A glutamate sits on a helix of our target, phosphoribosyl-AMP cyclohydrolase, and in the starting model both chains of an antibody Fv converged on it. Every structure and binding effect here was predicted by computation, and none was measured.

The target: MTAFVPDFGKAGGLVPAIAQDADTGEVLMMAWMNAEAFEMTLKTGEAHYFSRSRGRLWHKGGTSGHTQHIRAVRLDCDSDTILLLVEQRGGAACHEGYRSCFYREMKDGEVSICSPKVFDPKEVYK

The starting antibody: VH: EVQLVQSGAEVKKPGSSVKVSCKASGGSVSSPGASWVRQAPGQGLEWMGVIYPLVDATNYAQKFQGRVTITADESTSTAYMELSSLRSEDTAVYYCARYIKDPSGKNYEYWGQGTLVTVSS VL: NFMLTQPHSVSESPGKTVTISCTRSSGNIGSRYVQWYQQRPGSAPTTVIYENDKRPSGVPDRFSGSIDSSSNSASLTISGLKTEDEADYYCQSGDELGLSYVFGGGTKLTVL

H: and L: mark the antibody's heavy and light chains, and target residues have no prefix. Numbering runs sequentially along each chain.

That glutamate, Glu39, formed a salt bridge with L:Arg32, accepted a hydrogen bond from L:Tyr101 and lay against H:Tyr52. Nearby, Glu36 met L:Arg32 and L:Tyr33, while heavy-chain loops covered Leu42, Lys43, Thr44, Ile70 and Val73. This design was our first lead.

## Round 1

With H:proline 32 to lysine and L:arginine 32 to methionine, the modelled binder appeared to bind far less tightly. The lysine kept proline's contacts with Lys43 and Thr44. Methionine still touched Ala35 and Glu36 but, being uncharged, gave up both salt bridges to Glu36 and Glu39, a likely cost.

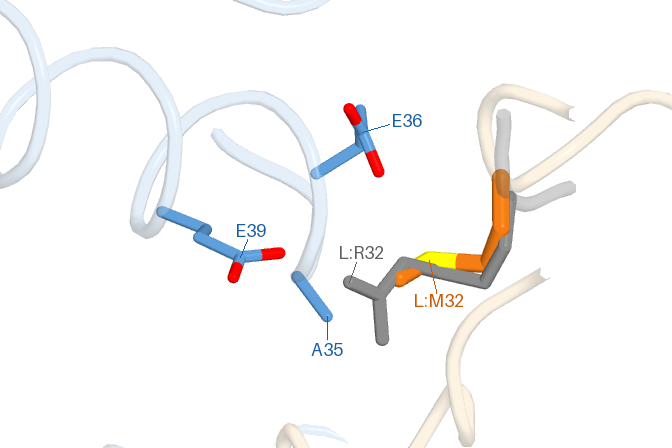
L:arginine 32 to methionine, old side chain gray and new orange, with the target's Ala35, Glu36 and Glu39 in blue. The close-ups each come from a single predicted structure, whose polar contacts are dashed; the discussion ignores those that don't recur across predictions.

## Round 2

H:serine 104 to lysine and L:glycine 98 to leucine yielded a binder predicted to grip about as firmly as the current lead. Neither position engaged the target much before or after, although heavy-chain contacts with Leu42 and Val73 dropped away elsewhere.

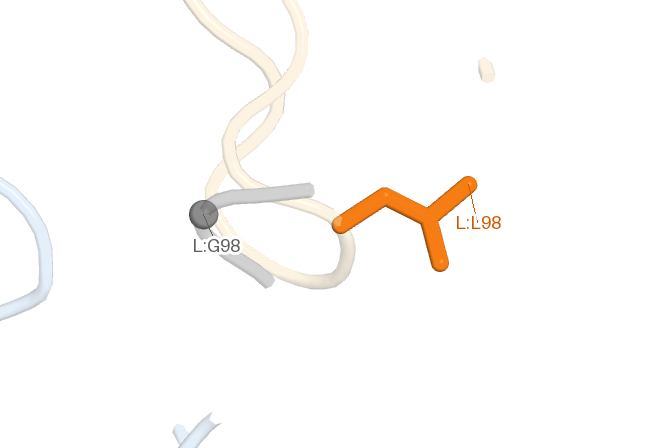
L:glycine 98 to leucine, the old binder overlaid on the new pose, with no target residue close enough to draw.

## Round 3

What H:asparagine 59 to phenylalanine and L:glutamate 96 to leucine did to predicted binding was essentially nothing. Where asparagine had grazed Ala3, the ring settled against Phe4 and Val5, but L:Leu99 lost Val5, perhaps cancelling the gain. L:Leu96 stayed peripheral.

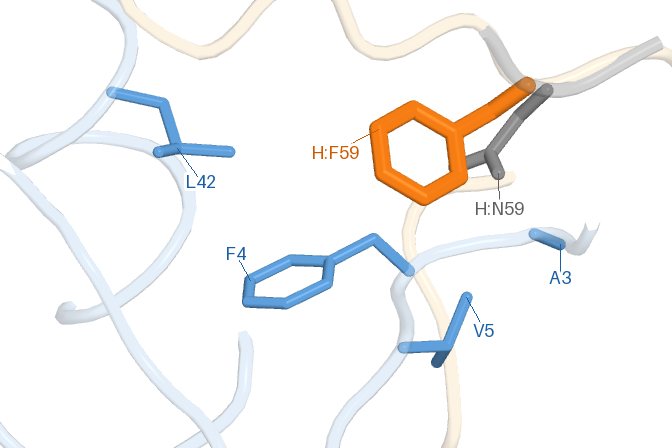
H:asparagine 59 to phenylalanine, with Ala3, Phe4, Val5 and Leu42.

## Round 4

H:proline 32 to arginine with L:leucine 99 to lysine was expected to make binding neither stronger nor weaker. Arginine rested on Lys43 and Thr44 as proline had. The lysine largely withdrew from Val5, while H:Tyr60 picked up Met1.

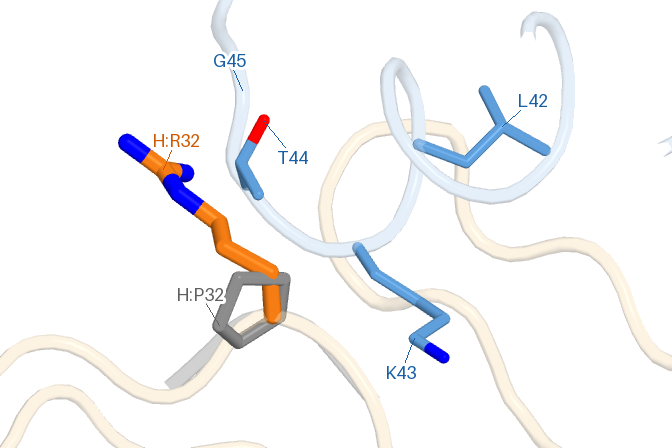
H:proline 32 to arginine, with Leu42 through Gly45.

## Round 5

Modelling suggested that L:arginine 32 to methionine with L:glutamate 96 to aspartate greatly loosened binding. No reliable pose emerged, so we had no new contacts to read. As in round 1, the charge that had paired with Glu36 and Glu39 was gone.

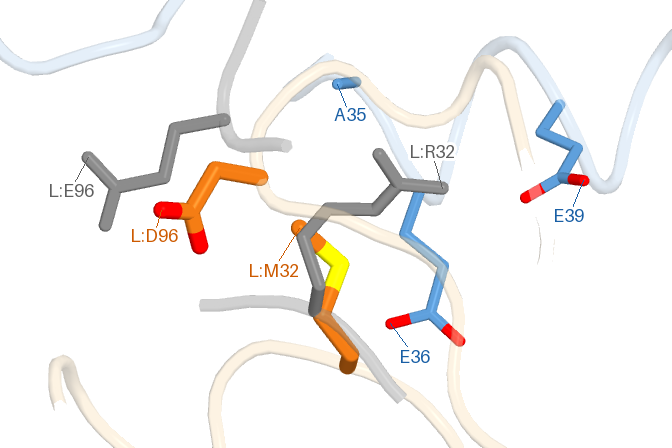
L:arginine 32 to methionine and L:glutamate 96 to aspartate, with Ala35, Glu36 and Glu39.

## Round 6

Computationally, the binder carrying H:proline 32 to lysine and L:glutamate 96 to aspartate bound comparably to the current lead. Both positions kept their contacts; elsewhere H:Glu109 paired with Lys43 and L:Tyr101 released Glu39. These tolerated substitutions had accompanied the methionine in rounds 1 and 5, which pointed to losing L:Arg32 as the trouble there.

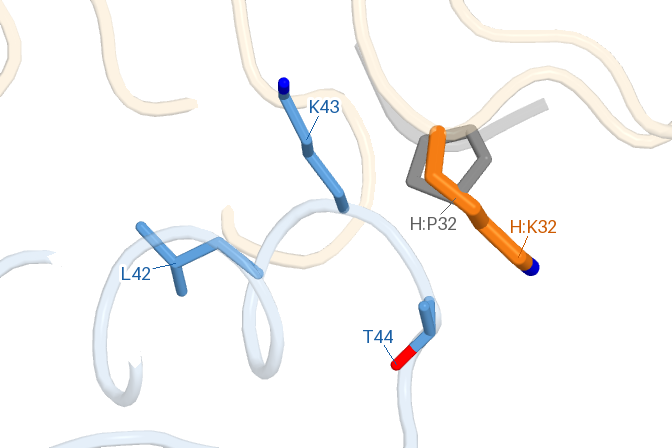
H:proline 32 to lysine, with Leu42, Lys43 and Thr44.

## Round 7

With H:glycine 33 to methionine and L:glycine 98 to leucine, the binder was predicted to bind more tightly, and it became the current lead. Glycine had offered no lasting contact, whereas H:Met33 lay against Lys43, whose long hydrocarbon stem can suit a nonpolar neighbour. L:Leu98 only brushed Val5, so methionine seemed the likelier contributor, though it was never tested alone.

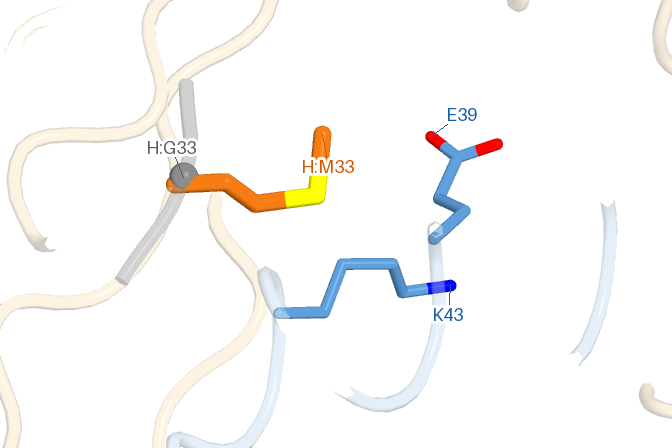
H:glycine 33 to methionine, with Glu39 and Lys43.

## Round 8

H:tyrosine 52 to tryptophan, H:tyrosine 99 to glutamate and L:serine 31 to glutamine yielded a weaker predicted grip. The glutamate formed a salt bridge with Lys43, and the glutamine a hydrogen bond with Asn34. But tryptophan lacked the hydrogen bond that H:Tyr52 now made to Glu39, and contacts with Ile70 and Val73 disappeared, plausibly outweighing those gains.

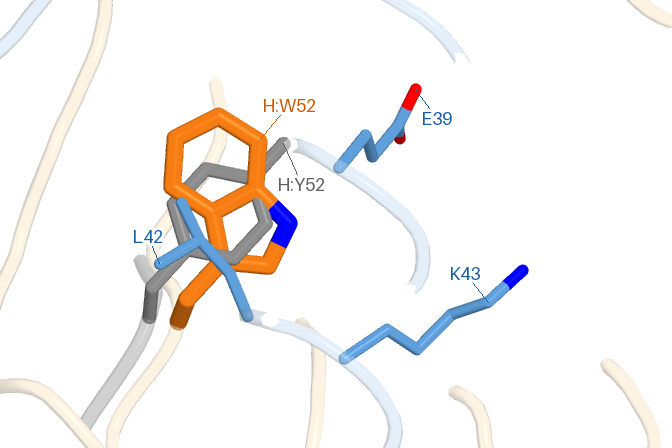
H:tyrosine 52 to tryptophan, with Glu39, Leu42 and Lys43.

## Round 9

What L:arginine 32 to methionine and L:leucine 99 to lysine did to computed binding was reduce it sharply. The salt bridges to Glu36 and Glu39 vanished, along with a neighbouring hydrogen bond to each. The lysine also traded leucine's nonpolar contacts with Val5, Ala35 and Phe38 for one with Thr2.

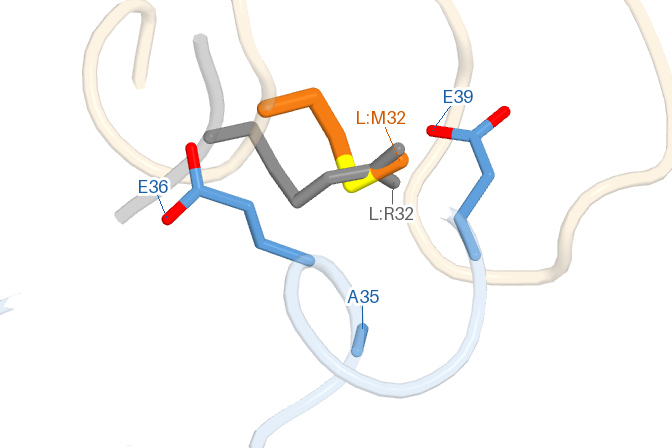
L:arginine 32 to methionine, with Ala35, Glu36 and Glu39.

## Round 10

There was reason to expect that L:serine 31 to glycine with L:leucine 97 to glycine made binding weaker. Serine had been marginal, but removing the leucine took away its contact with Phe8, and H:Tyr52 lost Glu39. Two glycines may also have made the loops floppier.

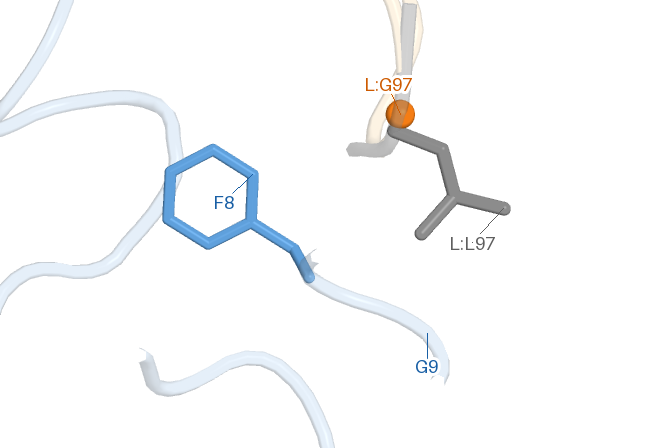
L:leucine 97 to glycine, with Phe8 and Gly9.

## Round 11

The modelled complex suggested that H:lysine 101 to arginine with L:glutamate 96 to asparagine left binding about unchanged. The lysine's salt bridge to Glu46 was lost, possibly offset by new hydrogen bonds from H:Ser31 to the backbone of Leu42 through Thr44. Asparagine, like glutamate, merely skimmed Phe8 and Ala35.

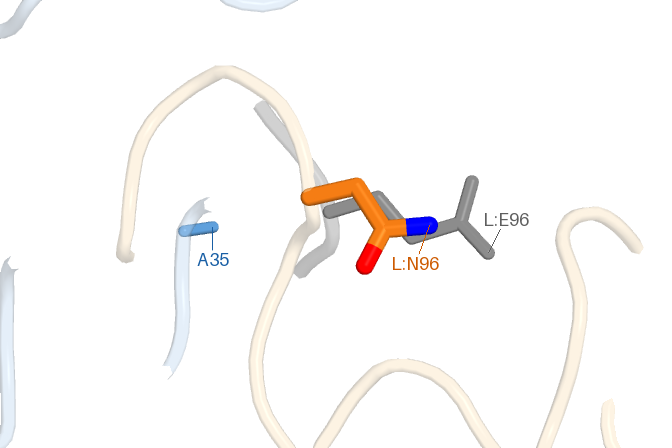
L:glutamate 96 to asparagine, with Ala35.

## Round 12

Computationally, the binder carrying H:valine 55 to phenylalanine and L:leucine 98 to methionine roughly matched the current lead. The ring kept Leu42 and swapped Val73 for Ile70, which H:Leu54 relinquished, so extra bulk seemed only to redistribute contacts. L:Met98 remained at the fringe.

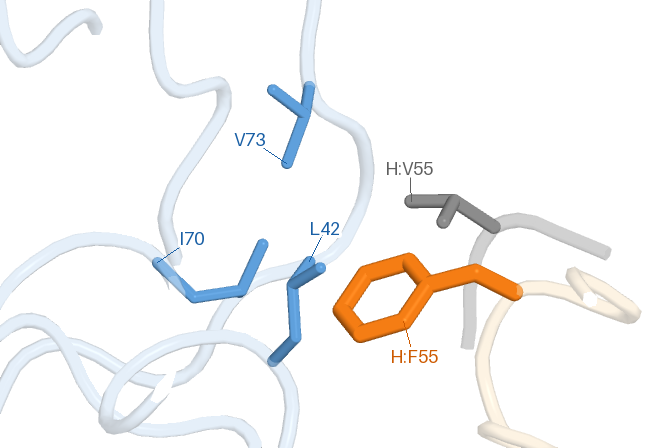
H:valine 55 to phenylalanine, with Leu42, Ile70 and Val73.

## Round 13

With H:leucine 54 to valine and L:arginine 32 to lysine, the modelled binder appeared to bind far less tightly. Yet lysine kept both salt bridges, and valine kept Ile70 while adding Leu42 and Gly45, so their own contacts did not explain it. Losses nearby may have: H:Val55 left Leu42 and Val73, and L:Tyr101 no longer lay against Glu39.

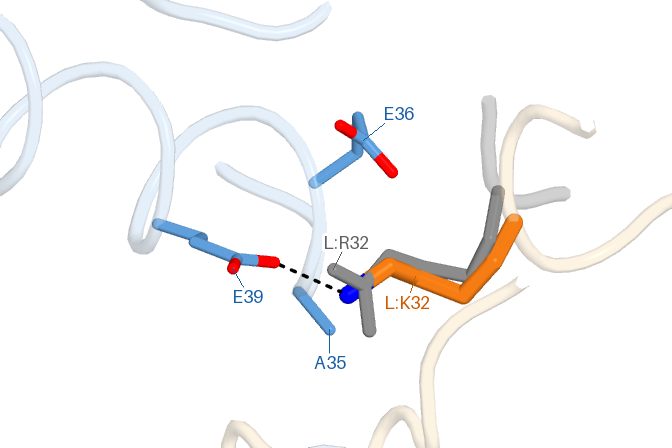
L:arginine 32 to lysine, with Ala35, Glu36 and Glu39.

## Round 14

H:methionine 33 to leucine and H:threonine 58 to tyrosine yielded about the same predicted grip. Leucine took over methionine's contact with Lys43. Where threonine had grazed Met1, tyrosine covered Met1 through Ala3 and made a backbone hydrogen bond with Thr2. That terminus may be too mobile to reward extra contact.

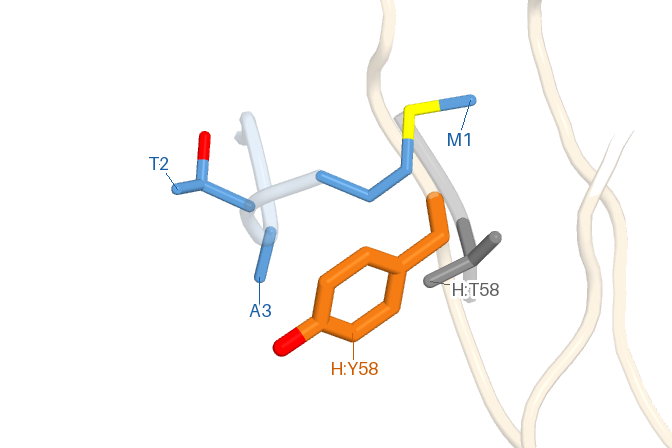
H:threonine 58 to tyrosine, with Met1, Thr2 and Ala3.

## Round 15

What H:valine 55 to phenylalanine, L:tyrosine 33 to leucine and L:glutamate 96 to tyrosine did to predicted binding was reduce it greatly. H:Phe55 added Phe4, L:Leu33 retained the backbone hydrogen bond to Glu36, and L:Tyr96 pressed against Phe8 and Ala35. However, the pose shifted and H:Tyr52 no longer rested on Glu39, suggesting a poorer overall fit.

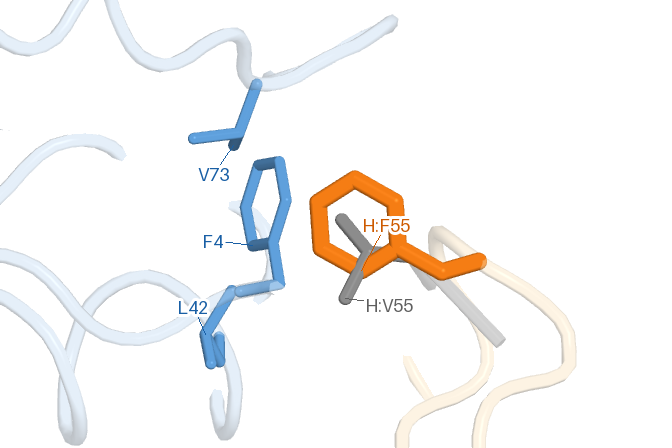
H:valine 55 to phenylalanine, with Phe4, Leu42 and Val73.

## Round 16

There was reason to expect that H:leucine 54 to tryptophan with L:glutamate 51 to glutamine probably made binding weaker. Tryptophan kept Ile70, added Leu42 and Gly45, and hydrogen-bonded to the Leu42 backbone, while glutamine stayed marginal. But H:Tyr52 lost Glu39 and H:Val55 lost Leu42, as though the large ring had displaced its neighbours.

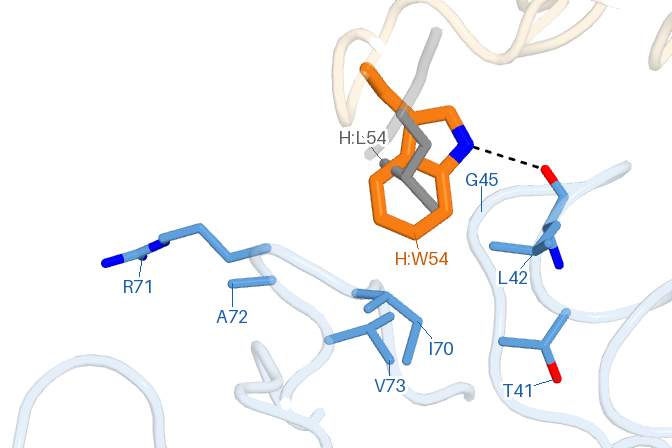
H:leucine 54 to tryptophan, with surroundings including Leu42, Gly45, Ile70 and Val73.

## Round 17

The modelled complex suggested that H:serine 28 to threonine, H:proline 32 to arginine and H:isoleucine 100 to valine tightened binding, and all three entered the current lead. Proline had by now only brushed Lys43; arginine stretched along Lys43, Thr44 and Gly45 and hydrogen-bonded to the Thr44 backbone. The other two made no lasting contact, but the same arginine had brought no gain in round 4, so the credit stayed with the combination.

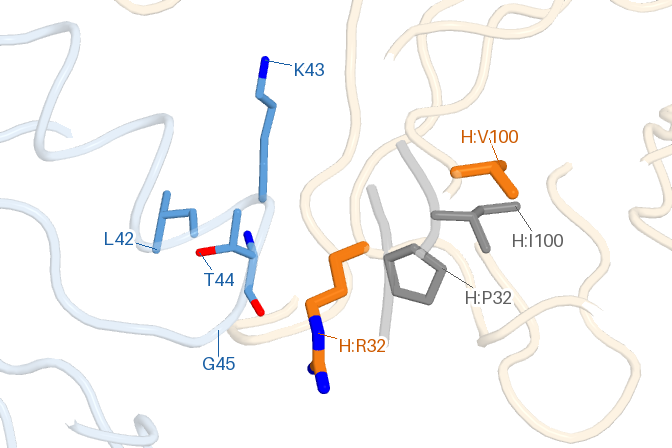
H:proline 32 to arginine and H:isoleucine 100 to valine, with Leu42 through Gly45.

## Round 18

Computationally, the binder carrying H:proline 53 to leucine and H:serine 104 to lysine bound slightly more favorably, and it became the current lead. Neither position held the target before or after, but H:Leu54 gained Gly45. Replacing the rigid proline next door may have let that loop settle.

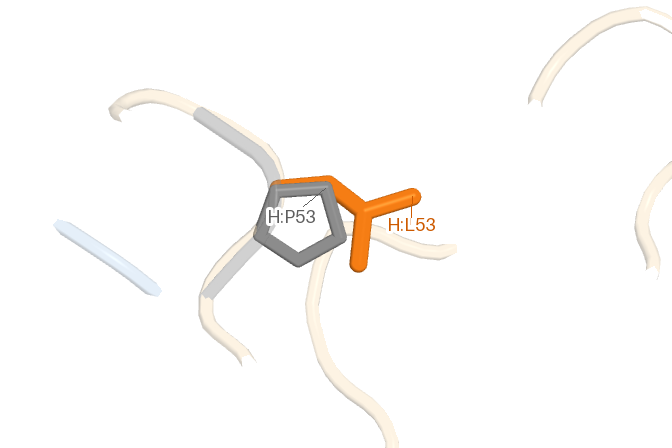
H:proline 53 to leucine, with no target residue close enough to draw.

## Round 19

With H:tyrosine 52 to threonine, L:arginine 32 to histidine and L:tyrosine 101 to leucine, the binder was predicted to bind far less tightly. It could not be placed reliably on the target. All three original side chains had bonded to Glu39, so dismantling that network was the likely cause.

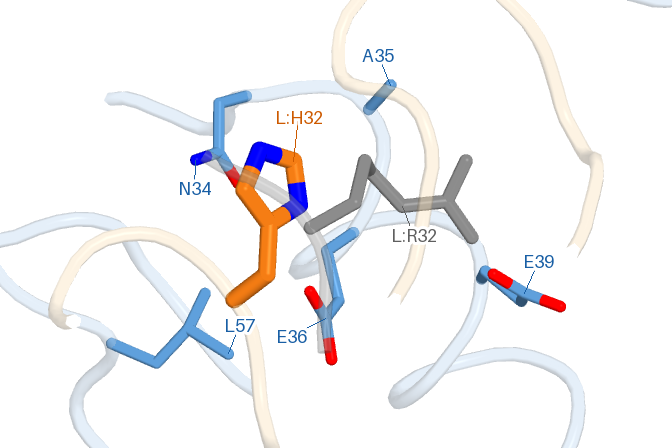
L:arginine 32 to histidine, with Asn34, Ala35, Glu36, Glu39 and Leu57.

## The design and the site

The best design came from round 18 and was predicted to bind far better than the start. It carried H:Thr28, H:Arg32, H:Met33, H:Leu53, H:Val100, H:Lys104 and L:Leu98.

Its sequence: VH: EVQLVQSGAEVKKPGSSVKVSCKASGGTVSSRMASWVRQAPGQGLEWMGVIYLLVDATNYAQKFQGRVTITADESTSTAYMELSSLRSEDTAVYYCARYVKDPKGKNYEYWGQGTLVTVSS VL: NFMLTQPHSVSESPGKTVTISCTRSSGNIGSRYVQWYQQRPGSAPTTVIYENDKRPSGVPDRFSGSIDSSSNSASLTISGLKTEDEADYYCQSGDELLLSYVFGGGTKLTVL

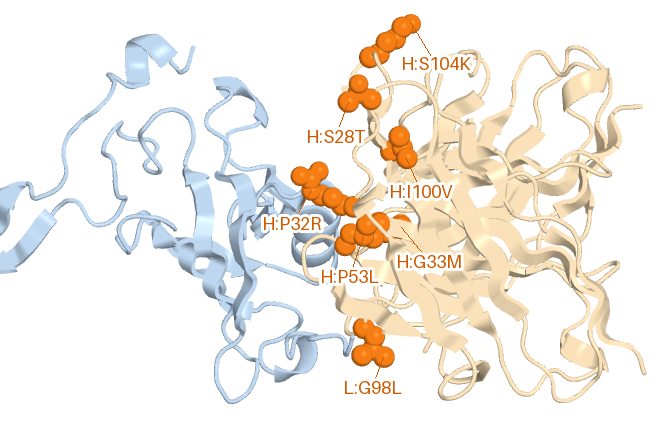
The final complex, target pale blue and binder pale orange, with side chains that differ from the start as orange spheres.

So what did this target want? Above all, the predictions favored arginine at L:32, bridging Glu36 and Glu39, supported by tyrosines at H:52 and L:101 hydrogen-bonding to Glu39 and by the L:Tyr33 backbone bonding to Glu36. Every variant lacking that arginine fared far worse, even one with lysine, though each carried other substitutions.

Around that polar core, they favored methionine or leucine at H:33 against Lys43, alongside H:Tyr99 and, in the final combination, H:Arg32. Medium-sized nonpolar side chains suited the flanks: H:Leu54 and H:Val55 over Leu42, Ile70 and Val73, and L:Leu97 and L:Leu99 over Phe8, Ala35 and Phe38.

They gave no reason to chase the target's amino terminus or add large rings, and they argued against trading away the Glu39 network for new contacts elsewhere.